Scientist: The target is large ribosomal subunit protein uL29 from Candidatus Komeilibacteria: MKMREIKELTAKQISEKLSELRAQIRDMRFKIASQQTKNVRELRTVRKNIARMLTVQNTKHEEQEVKK

The starting antibody Fv, numbered sequentially along each chain, heavy (HC) and light (LC), is: VH: QVQLVQSGAEVKKPGSSVKVSCKASGGTFSSYVISWVRQAPGQGLEWMGSILVNKGETNYAQKFQGRVTITADESTSTAYMELSSLRSEDTAVYYCARDTDDFGFHWGQGTLVTVSS VL: DIQMTQSPSSVSASVGDRVTITCRASQGVDEFFNWYQQKPGKAPKLLIYAASKLDSGVPSRFSGSGSGTDFTLTISSLQPEDFATYYCQQYLLGMTFGQGTKVEIK

The predicted pose of the binder on its target:
């Protein structure tokens, strides 16, 4: 998911997506760790999306503080 | 914020089994991984196995395959590690650890298990 | 299994010294790598996660670097409370710890 698309989400939508991505990455990490899959590339992609979501979440929080 | 509280120290005889508990409080349990790591006196850290709590899936270190059983009870937020056929070299502090959202681990206080005649 | 090799096994240093501990993985572990501090009679404490990120409440004199197979923990100015044993850990395939590095204050 691109930063541009993430920036269009509401804070609530970002929070819901973060919860989904964290559950996904934990399952993927466990499967990689137990050698059920070798798809480390996909795990890195999900990790990057989590980082992007957190960055935008922090930016939206700061913008809301300023407008008040 | 999450605390992992383990059961008390145990003294066991060779050939017996031990079951150590690890209760999570003040935080989420079901969506996380619980790992068990031991440390013999004066030695380093040795991973025994892990459980993905909400799916009940386990991953055991090869050294312990066949002797260790890791389980979890979501209703009580408690994980268990049972080690069978105990030997004197199994004397160690046994730790549980829960992963964080950032893939670090936060640890319980440890449970000393002493195996002696 | 991924083997984790720490160097040195021990170090004796003075307060204020810069201390560097290295850890080598037998195969690449990406950034799935942590550093822990352990004091006698205590559980390990997370210092660094994802190779380089400080855990909450960890003093800024601790830093981590590296990726893949070669990782470094640095204490920029050693303090008396930093007497401890330090462990590296990979969590890409199972979980493996280095053998530990004991830091002693001279």
């Amino acid at each position: 998911m691109k930063m541009r698309e993430i920036k269009e989400l509401t804070a609530k939508q970002i929070s819901e997506k973060l919860s989904e991505l964290r559950a996904q990455i934990r399952d993927m990490r466990f499967k990689i760790a137990s050698q059920q899959t070798k798809n480390v590339r996909e795990l890195r992609t999900v990790r990057k999306n989590i980082a992007r979501m957190l960055t935008v979440q922090n930016t939206k929080h700061e913008e809301q503080e300023v407008k008040k | 914020q999450v605390q992992l509280v383990q059961s008390g120290a145990e003294v066991k005889k060779p050939g017996s089994s031990v079951k150590v508990s690890c209760k999570a409080s003040g935080g989420t349990f079901s969506s996380y991984v619980i790992s068990w790591v031991r440390q013999a006196p004066g030695q380093g850290l040795e991973w025994m196995g892990s459980i993905l709590v909400n799916k009940g899936e386990t991953n055991y270190a090869q050294k312990f395959q066949g002797r260790v059983t890791i389980t979890a009870d979501e209703s009580t937020s408690t994980a268990y590690m049972e080690l069978s056929s105990l030997r004197s070299e199994d004397t160690a502090v046994y730790y549980c650890a829960r992963d964080t959202d950032d893939f670090g681990f936060h640890w319980g206080q440890g449970t000393l298990v002493t195996v002696s005649s | 299994d991924i083997q984790m090799t720490q160097s040195p096994s021990s170090v004796s240093a003075s307060v204020g010294d810069r201390v560097t501990i290295t850890c080598r993985a037998s195969q690449g572990v990406d950034e799935f790598f942590n550093w822990y501090q352990q004091k006698p009679g205590k559980a390990p404490k997370l210092l660094i996660y994802a190779a380089s990120k400080l855990d909450s409440g960890v003093p800024s004199r601790f830093s981590g670097s590296g990726s893949g197979t070669d990782f470094t923990l640095t204490i920029s100015s050693l303090q008396p409370e930093d007497f401890a044993t330090y462990y590296c850990q990979q969590y890409l395939l199972g979980m493996t710890f280095g053998q530990g590095t004991k830091v002693e204050i001279k």

Colleague: Every structure and outcome here is a computational prediction, not an assay result.

Scientist: LC Tyr91, in CDR-L3, rests against target Arg29. After Y91G, is predicted binding more or less avid?

Colleague: Apparently neither, so the starting design stays the current lead. Gly91 hydrogen-bonds to Arg29 through its backbone, suggesting the ring is dispensable.

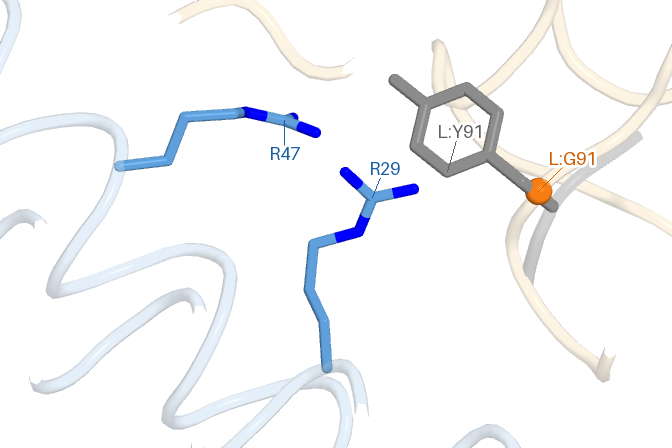
LC Y91G near target Arg29 and Arg47, with the old side chain gray, the new orange and target residues blue. These views use one predicted model apiece and draw its polar contacts as dashes; the discussion ignores those that don't recur across predictions.

Scientist: In CDR-H3, HC Asp101 forms salt bridges with target Arg22 and Arg26. Is HC D101E/LC Y91N a predicted gain, loss or neutral?

Colleague: Neutral, and not kept. Glu101 bridges only to Arg26, while Asn91 makes the backbone bond to Arg29. Preserving the negative charge may be enough.

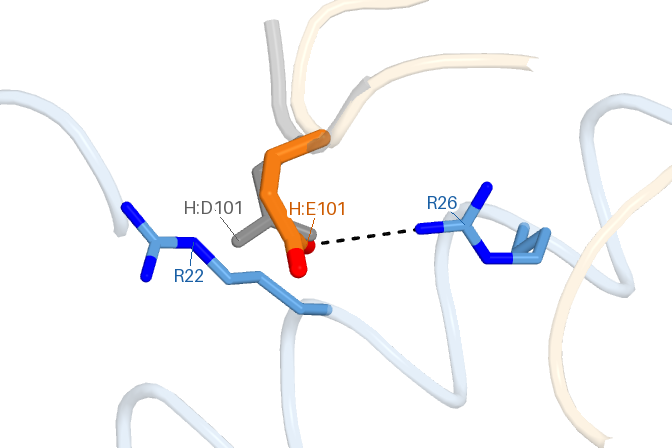
HC D101E with target Arg22 and Arg26.

Scientist: LC Leu93 only grazes target Ile32, Ala33 and Gln35. Would L93A likely compromise the hold?

Colleague: Unlikely; the modelled hold tightens, making this the current lead. Ala93 settles against Ile32 and Ala33, and LC Leu92 reaches Ile32, though HC Asn59 and Phe103 lose some contacts. A smaller side chain probably lets the loop nestle against the helix.

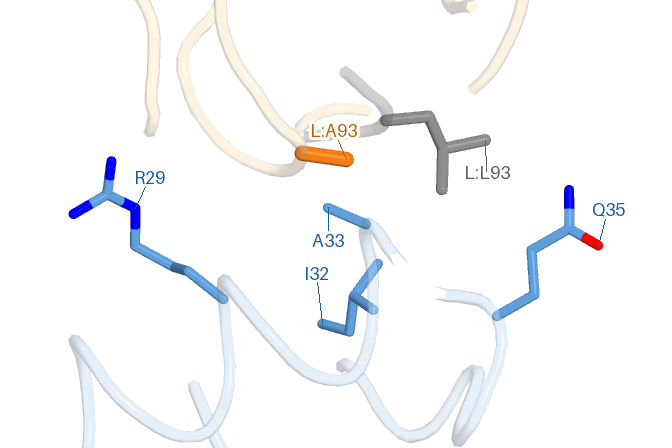
LC L93A with target Arg29, Ile32, Ala33 and Gln35.

Scientist: HC Asp99 pairs with target Arg26 and Arg29, and LC Tyr91 now bonds to Arg29 through its backbone. Would HC D99E/LC Y91G mature affinity?

Colleague: Yes, by prediction, and both replacements enter the current lead. Those contacts persist, HC Phe103 gains target Arg22, and LC Leu92 loses its packing on Ile32. Glutamate's reach may suit the arginines, but neither replacement is tested alone on this background.

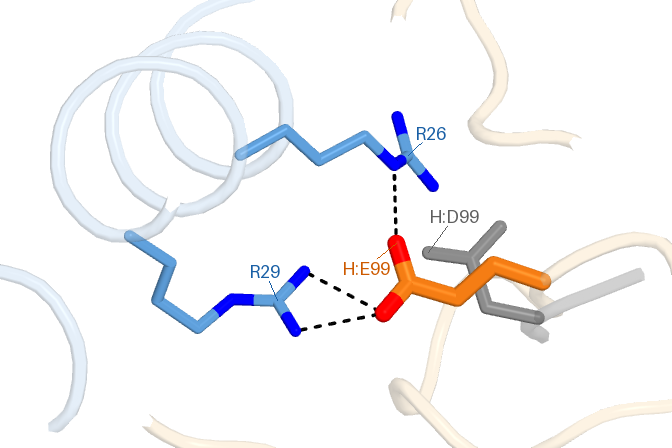
HC D99E with target Arg26 and Arg29.

Scientist: HC Asp101 touches target Arg22 and bridges to Arg26; LC Glu31, in CDR-L1, bridges to Arg47. After HC D101Y/LC E31Q, is binding more or less avid?

Colleague: Less avid, the prediction says. Tyr101 lies against Arg22, Gln31 hardly reaches Arg47, and HC Tyr32, Glu99 and Thr100 lose contacts with Arg26. Removing two acids facing arginines plausibly costs more than new contacts elsewhere repay.

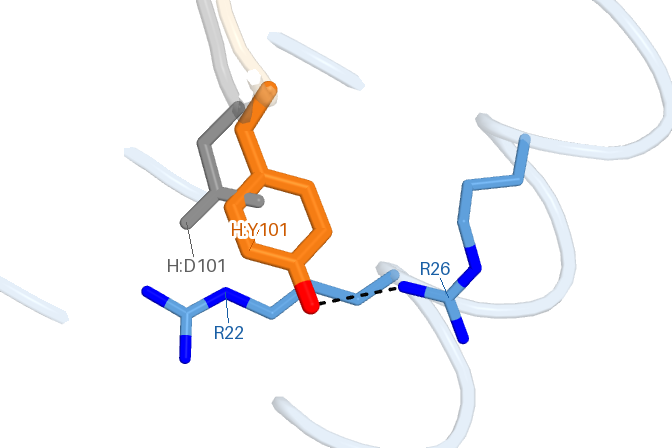
HC D101Y with target Arg22 and Arg26, the old binder overlaid on the new pose.

Scientist: HC Glu99 pairs with target Arg26 and Arg29, while HC Phe103 leans on Arg22 and Ile25. How would you label E99R/F103L?

Colleague: A large predicted loss, with no reliable placement of the binder. Arginine facing two arginines should be repelled, though losing the ring may also matter.

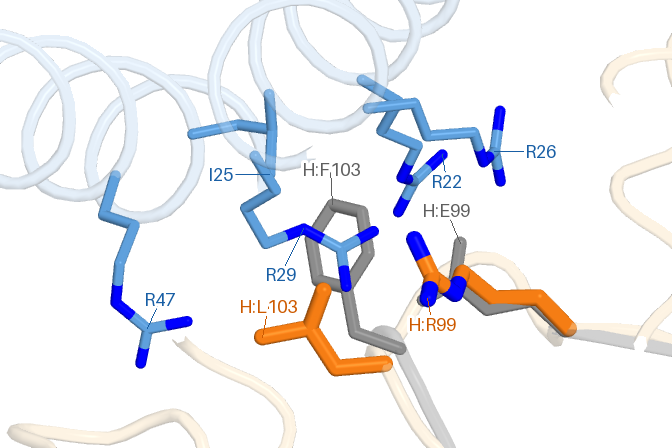
HC E99R/F103L overlaid on the earlier pose, with target Arg22, Ile25, Arg26, Arg29 and Arg47.

Scientist: LC Ala93 sits against target Ala33. Would changing it along with that phenylalanine, in HC F103Y/LC A93L, compromise the hold?

Colleague: Yes, severely, in the model. Tyr103 contacts Ile25 and Arg29, Leu93 contacts Ile32, and HC Thr100 and Asp101 lose their backbone bonds to the target. Restoring leucine undoes an earlier gain, and the added hydroxyl may fit poorly too.

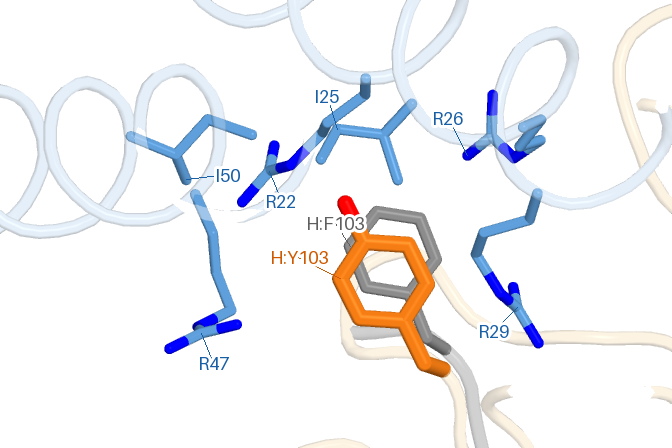
HC F103Y with target Arg22, Ile25, Arg26, Arg29, Arg47 and Ile50.

Scientist: LC Leu92 brushes target Arg29, Ile32 and Leu43, while HC Asp101 holds Arg22 and Arg26. Is HC D101P/LC L92P affinity-maturing?

Colleague: No, predicted affinity erodes sharply, and no dependable pose emerges. Proline restricts the backbone and lacks an amide hydrogen, so either loop could be distorted. An acid disappears as well.

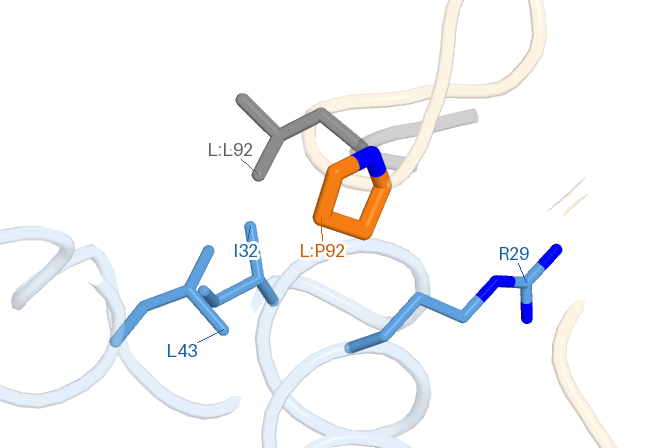
LC L92P with target Arg29, Ile32 and Leu43.

Scientist: LC Gly91 has its backbone bond to target Arg29, and HC Phe103 touches Arg22 and Ile25. After HC F103Y/LC G91Y, more or less avid?

Colleague: Far less, as modelled. Tyr91 keeps the bond, but Tyr103 moves to Arg47, and HC Leu52, Glu99 and Thr100 lose contacts with Arg26. Tyr103 features in two steep drops, which casts suspicion on it without isolating it.

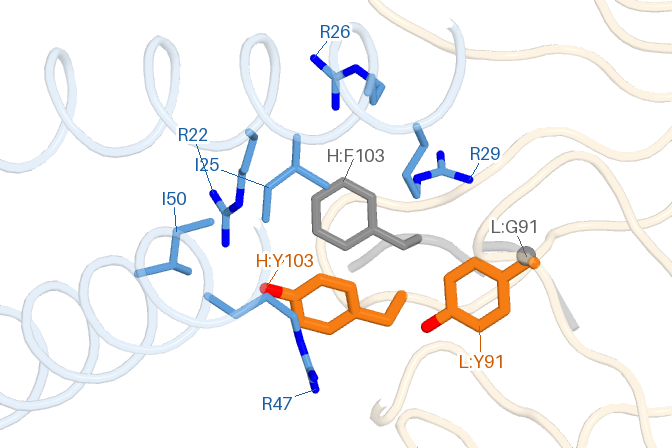
HC F103Y/LC G91Y with target Arg22, Ile25, Arg26, Arg29, Arg47 and Ile50.

Scientist: LC E31R/G91Y replaces the acid paired with target Arg47 and the glycine bonded to Arg29. Gain, loss or neutral?

Colleague: A predicted loss. Tyr91 retains the bond, Arg31 presses against the similarly charged Arg47, and LC Asp30 picks up the salt bridge. HC Thr100 loses its bond to Arg26. Repulsion or the restored ring could be responsible.

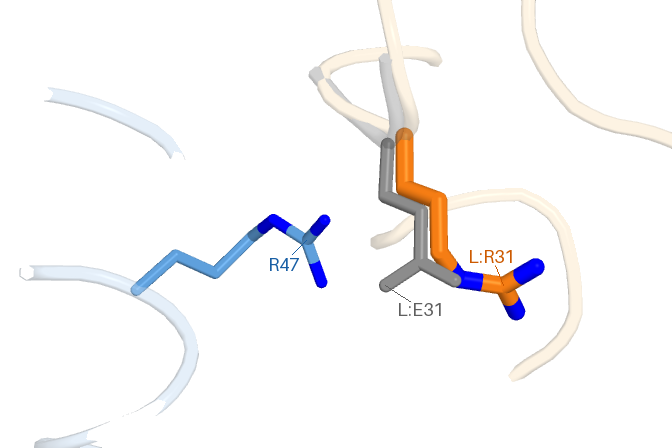
LC E31R with target Arg47.

Scientist: In CDR-H1, HC Ser31 makes a backbone hydrogen bond to target Arg26. Would S31W compromise the hold?

Colleague: Unlikely; the predicted hold stays about the same, and the current lead stands. Trp31 finds no stable contact, and HC Glu99, Thr100 and Asp101 lose bonds to Arg26. The contacts don't explain why that costs so little.

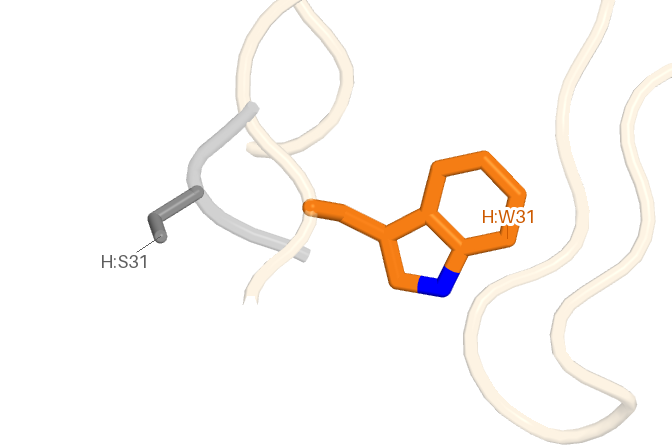
HC S31W, with the old binder overlaid on the new pose.

Scientist: Back to LC Gly91 and its bond to target Arg29. Would G91K mature affinity?

Colleague: No, computed affinity falls steeply. Lys91 loses that bond and merely skims Ala33, while HC Tyr32, Glu99 and Thr100 let go of Arg26. Since tyrosine is tolerated in the starting design, positive charge near Arg29 is a likelier cause than size.

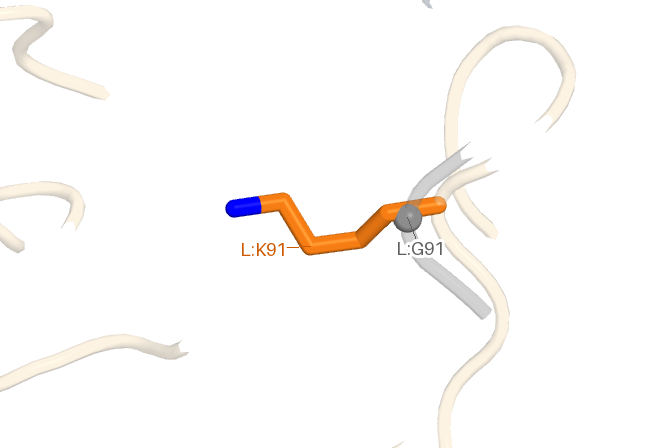
LC G91K, with the old binder overlaid on the new pose.

Scientist: HC Leu52, in CDR-H2, covers target Arg26 and Phe30; LC Phe32 spans Ile25, Arg29, Leu43 and Arg47. After HC L52K/LC F32I, more or less avid?

Colleague: Much less, by prediction, with no trustworthy pose. Lysine brings positive charge toward Arg26, and isoleucine probably cannot cover what the ring does. Either could be at fault.

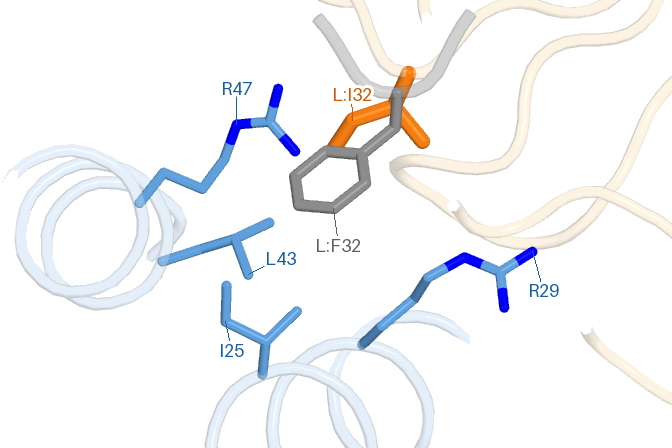
LC F32I with target Ile25, Arg29, Leu43 and Arg47.

Scientist: What label does HC E99Y get, replacing the acid that bridges target Arg26 and Arg29?

Colleague: A large predicted loss. Tyr99 makes no lasting contact, and HC Tyr32 and Thr100 lose Arg26, although HC Asn59 gains bonds to Ala33 and Ser34. This lone replacement suggests the arginines need an acid here.

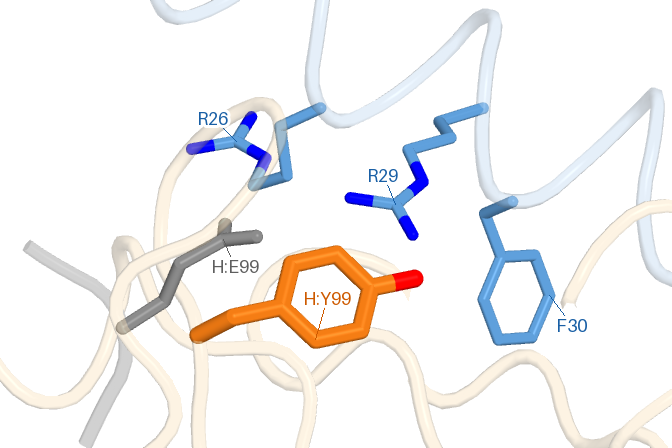
HC E99Y with target Arg26, Arg29 and Phe30.

Scientist: LC Asp30 bridges to target Arg44, and LC Glu31 to Arg47. Would D30E/E31K compromise the hold?

Colleague: Unlikely; the predicted hold tightens, and this becomes the current lead. Glu30 keeps the Arg44 bridge, reaches Val40 and bonds to Arg47 through its backbone. Lys31 lies along Arg47. The longer acid may outweigh the lost bridge, but the pair's effects cannot be separated.

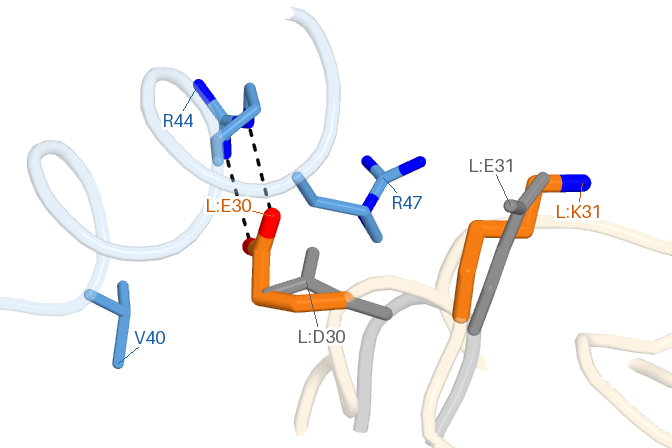
LC D30E/E31K with target Val40, Arg44 and Arg47.

Scientist: HC Tyr32 rests on target Arg26. Is Y32F affinity-maturing?

Colleague: No, predicted affinity stays flat, so it is not kept. Phe32 has no persistent contact, and HC Ser31 loses its bond to Arg26. These contacts seem peripheral.

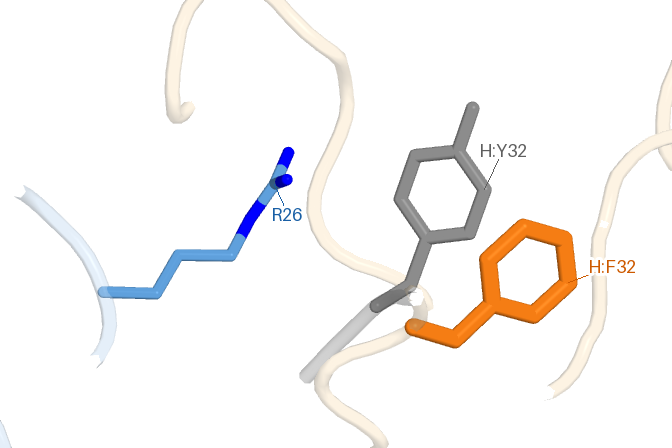
HC Y32F with target Arg26.

Scientist: Which design comes out best?

Colleague: The one carrying HC D99E and LC D30E/E31K/Y91G/L93A. It is predicted to bind far better than the start, with moderate confidence in the interface. Its sequence is: VH: QVQLVQSGAEVKKPGSSVKVSCKASGGTFSSYVISWVRQAPGQGLEWMGSILVNKGETNYAQKFQGRVTITADESTSTAYMELSSLRSEDTAVYYCARETDDFGFHWGQGTLVTVSS VL: DIQMTQSPSSVSASVGDRVTITCRASQGVEKFFNWYQQKPGKAPKLLIYAASKLDSGVPSRFSGSGSGTDFTLTISSLQPEDFATYYCQQGLAGMTFGQGTKVEIK

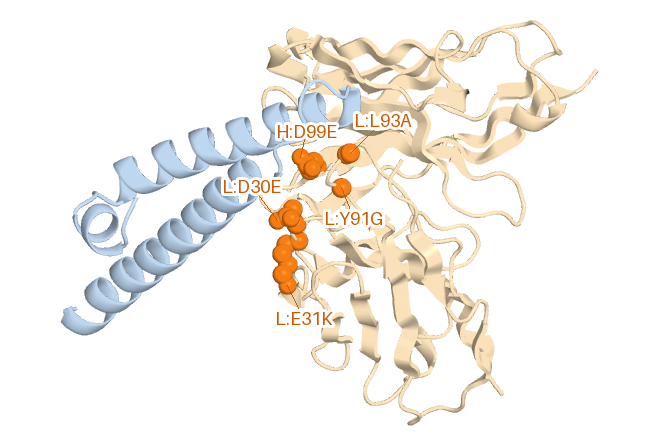
The final complex, target pale blue and binder pale orange, with side chains that differ from the start as orange spheres.

Scientist: So what does this target want from a binder?

Colleague: The predictions favor acids facing its arginine-rich helices: HC Glu99 for Arg26 and Arg29, HC Asp101 for Arg22 and Arg26, and LC Glu30 for Arg44. They favor keeping hydrophobic cover from HC Leu52 on target Phe30, and from HC Phe103 and LC Phe32 around Ile25 and Arg29, although those positions change only in paired replacements. LC 93 does better small, and LC 91 needs no side chain for its backbone bond.

They argue against losing the acid at HC 99 or putting positive charge near target Arg26 and Arg29, and, less conclusively, against tyrosine at HC 103 and prolines at HC 101 and LC 92. Positive charge is not excluded everywhere, since LC Lys31 is accommodated beside target Arg47 when Glu30 accompanies it.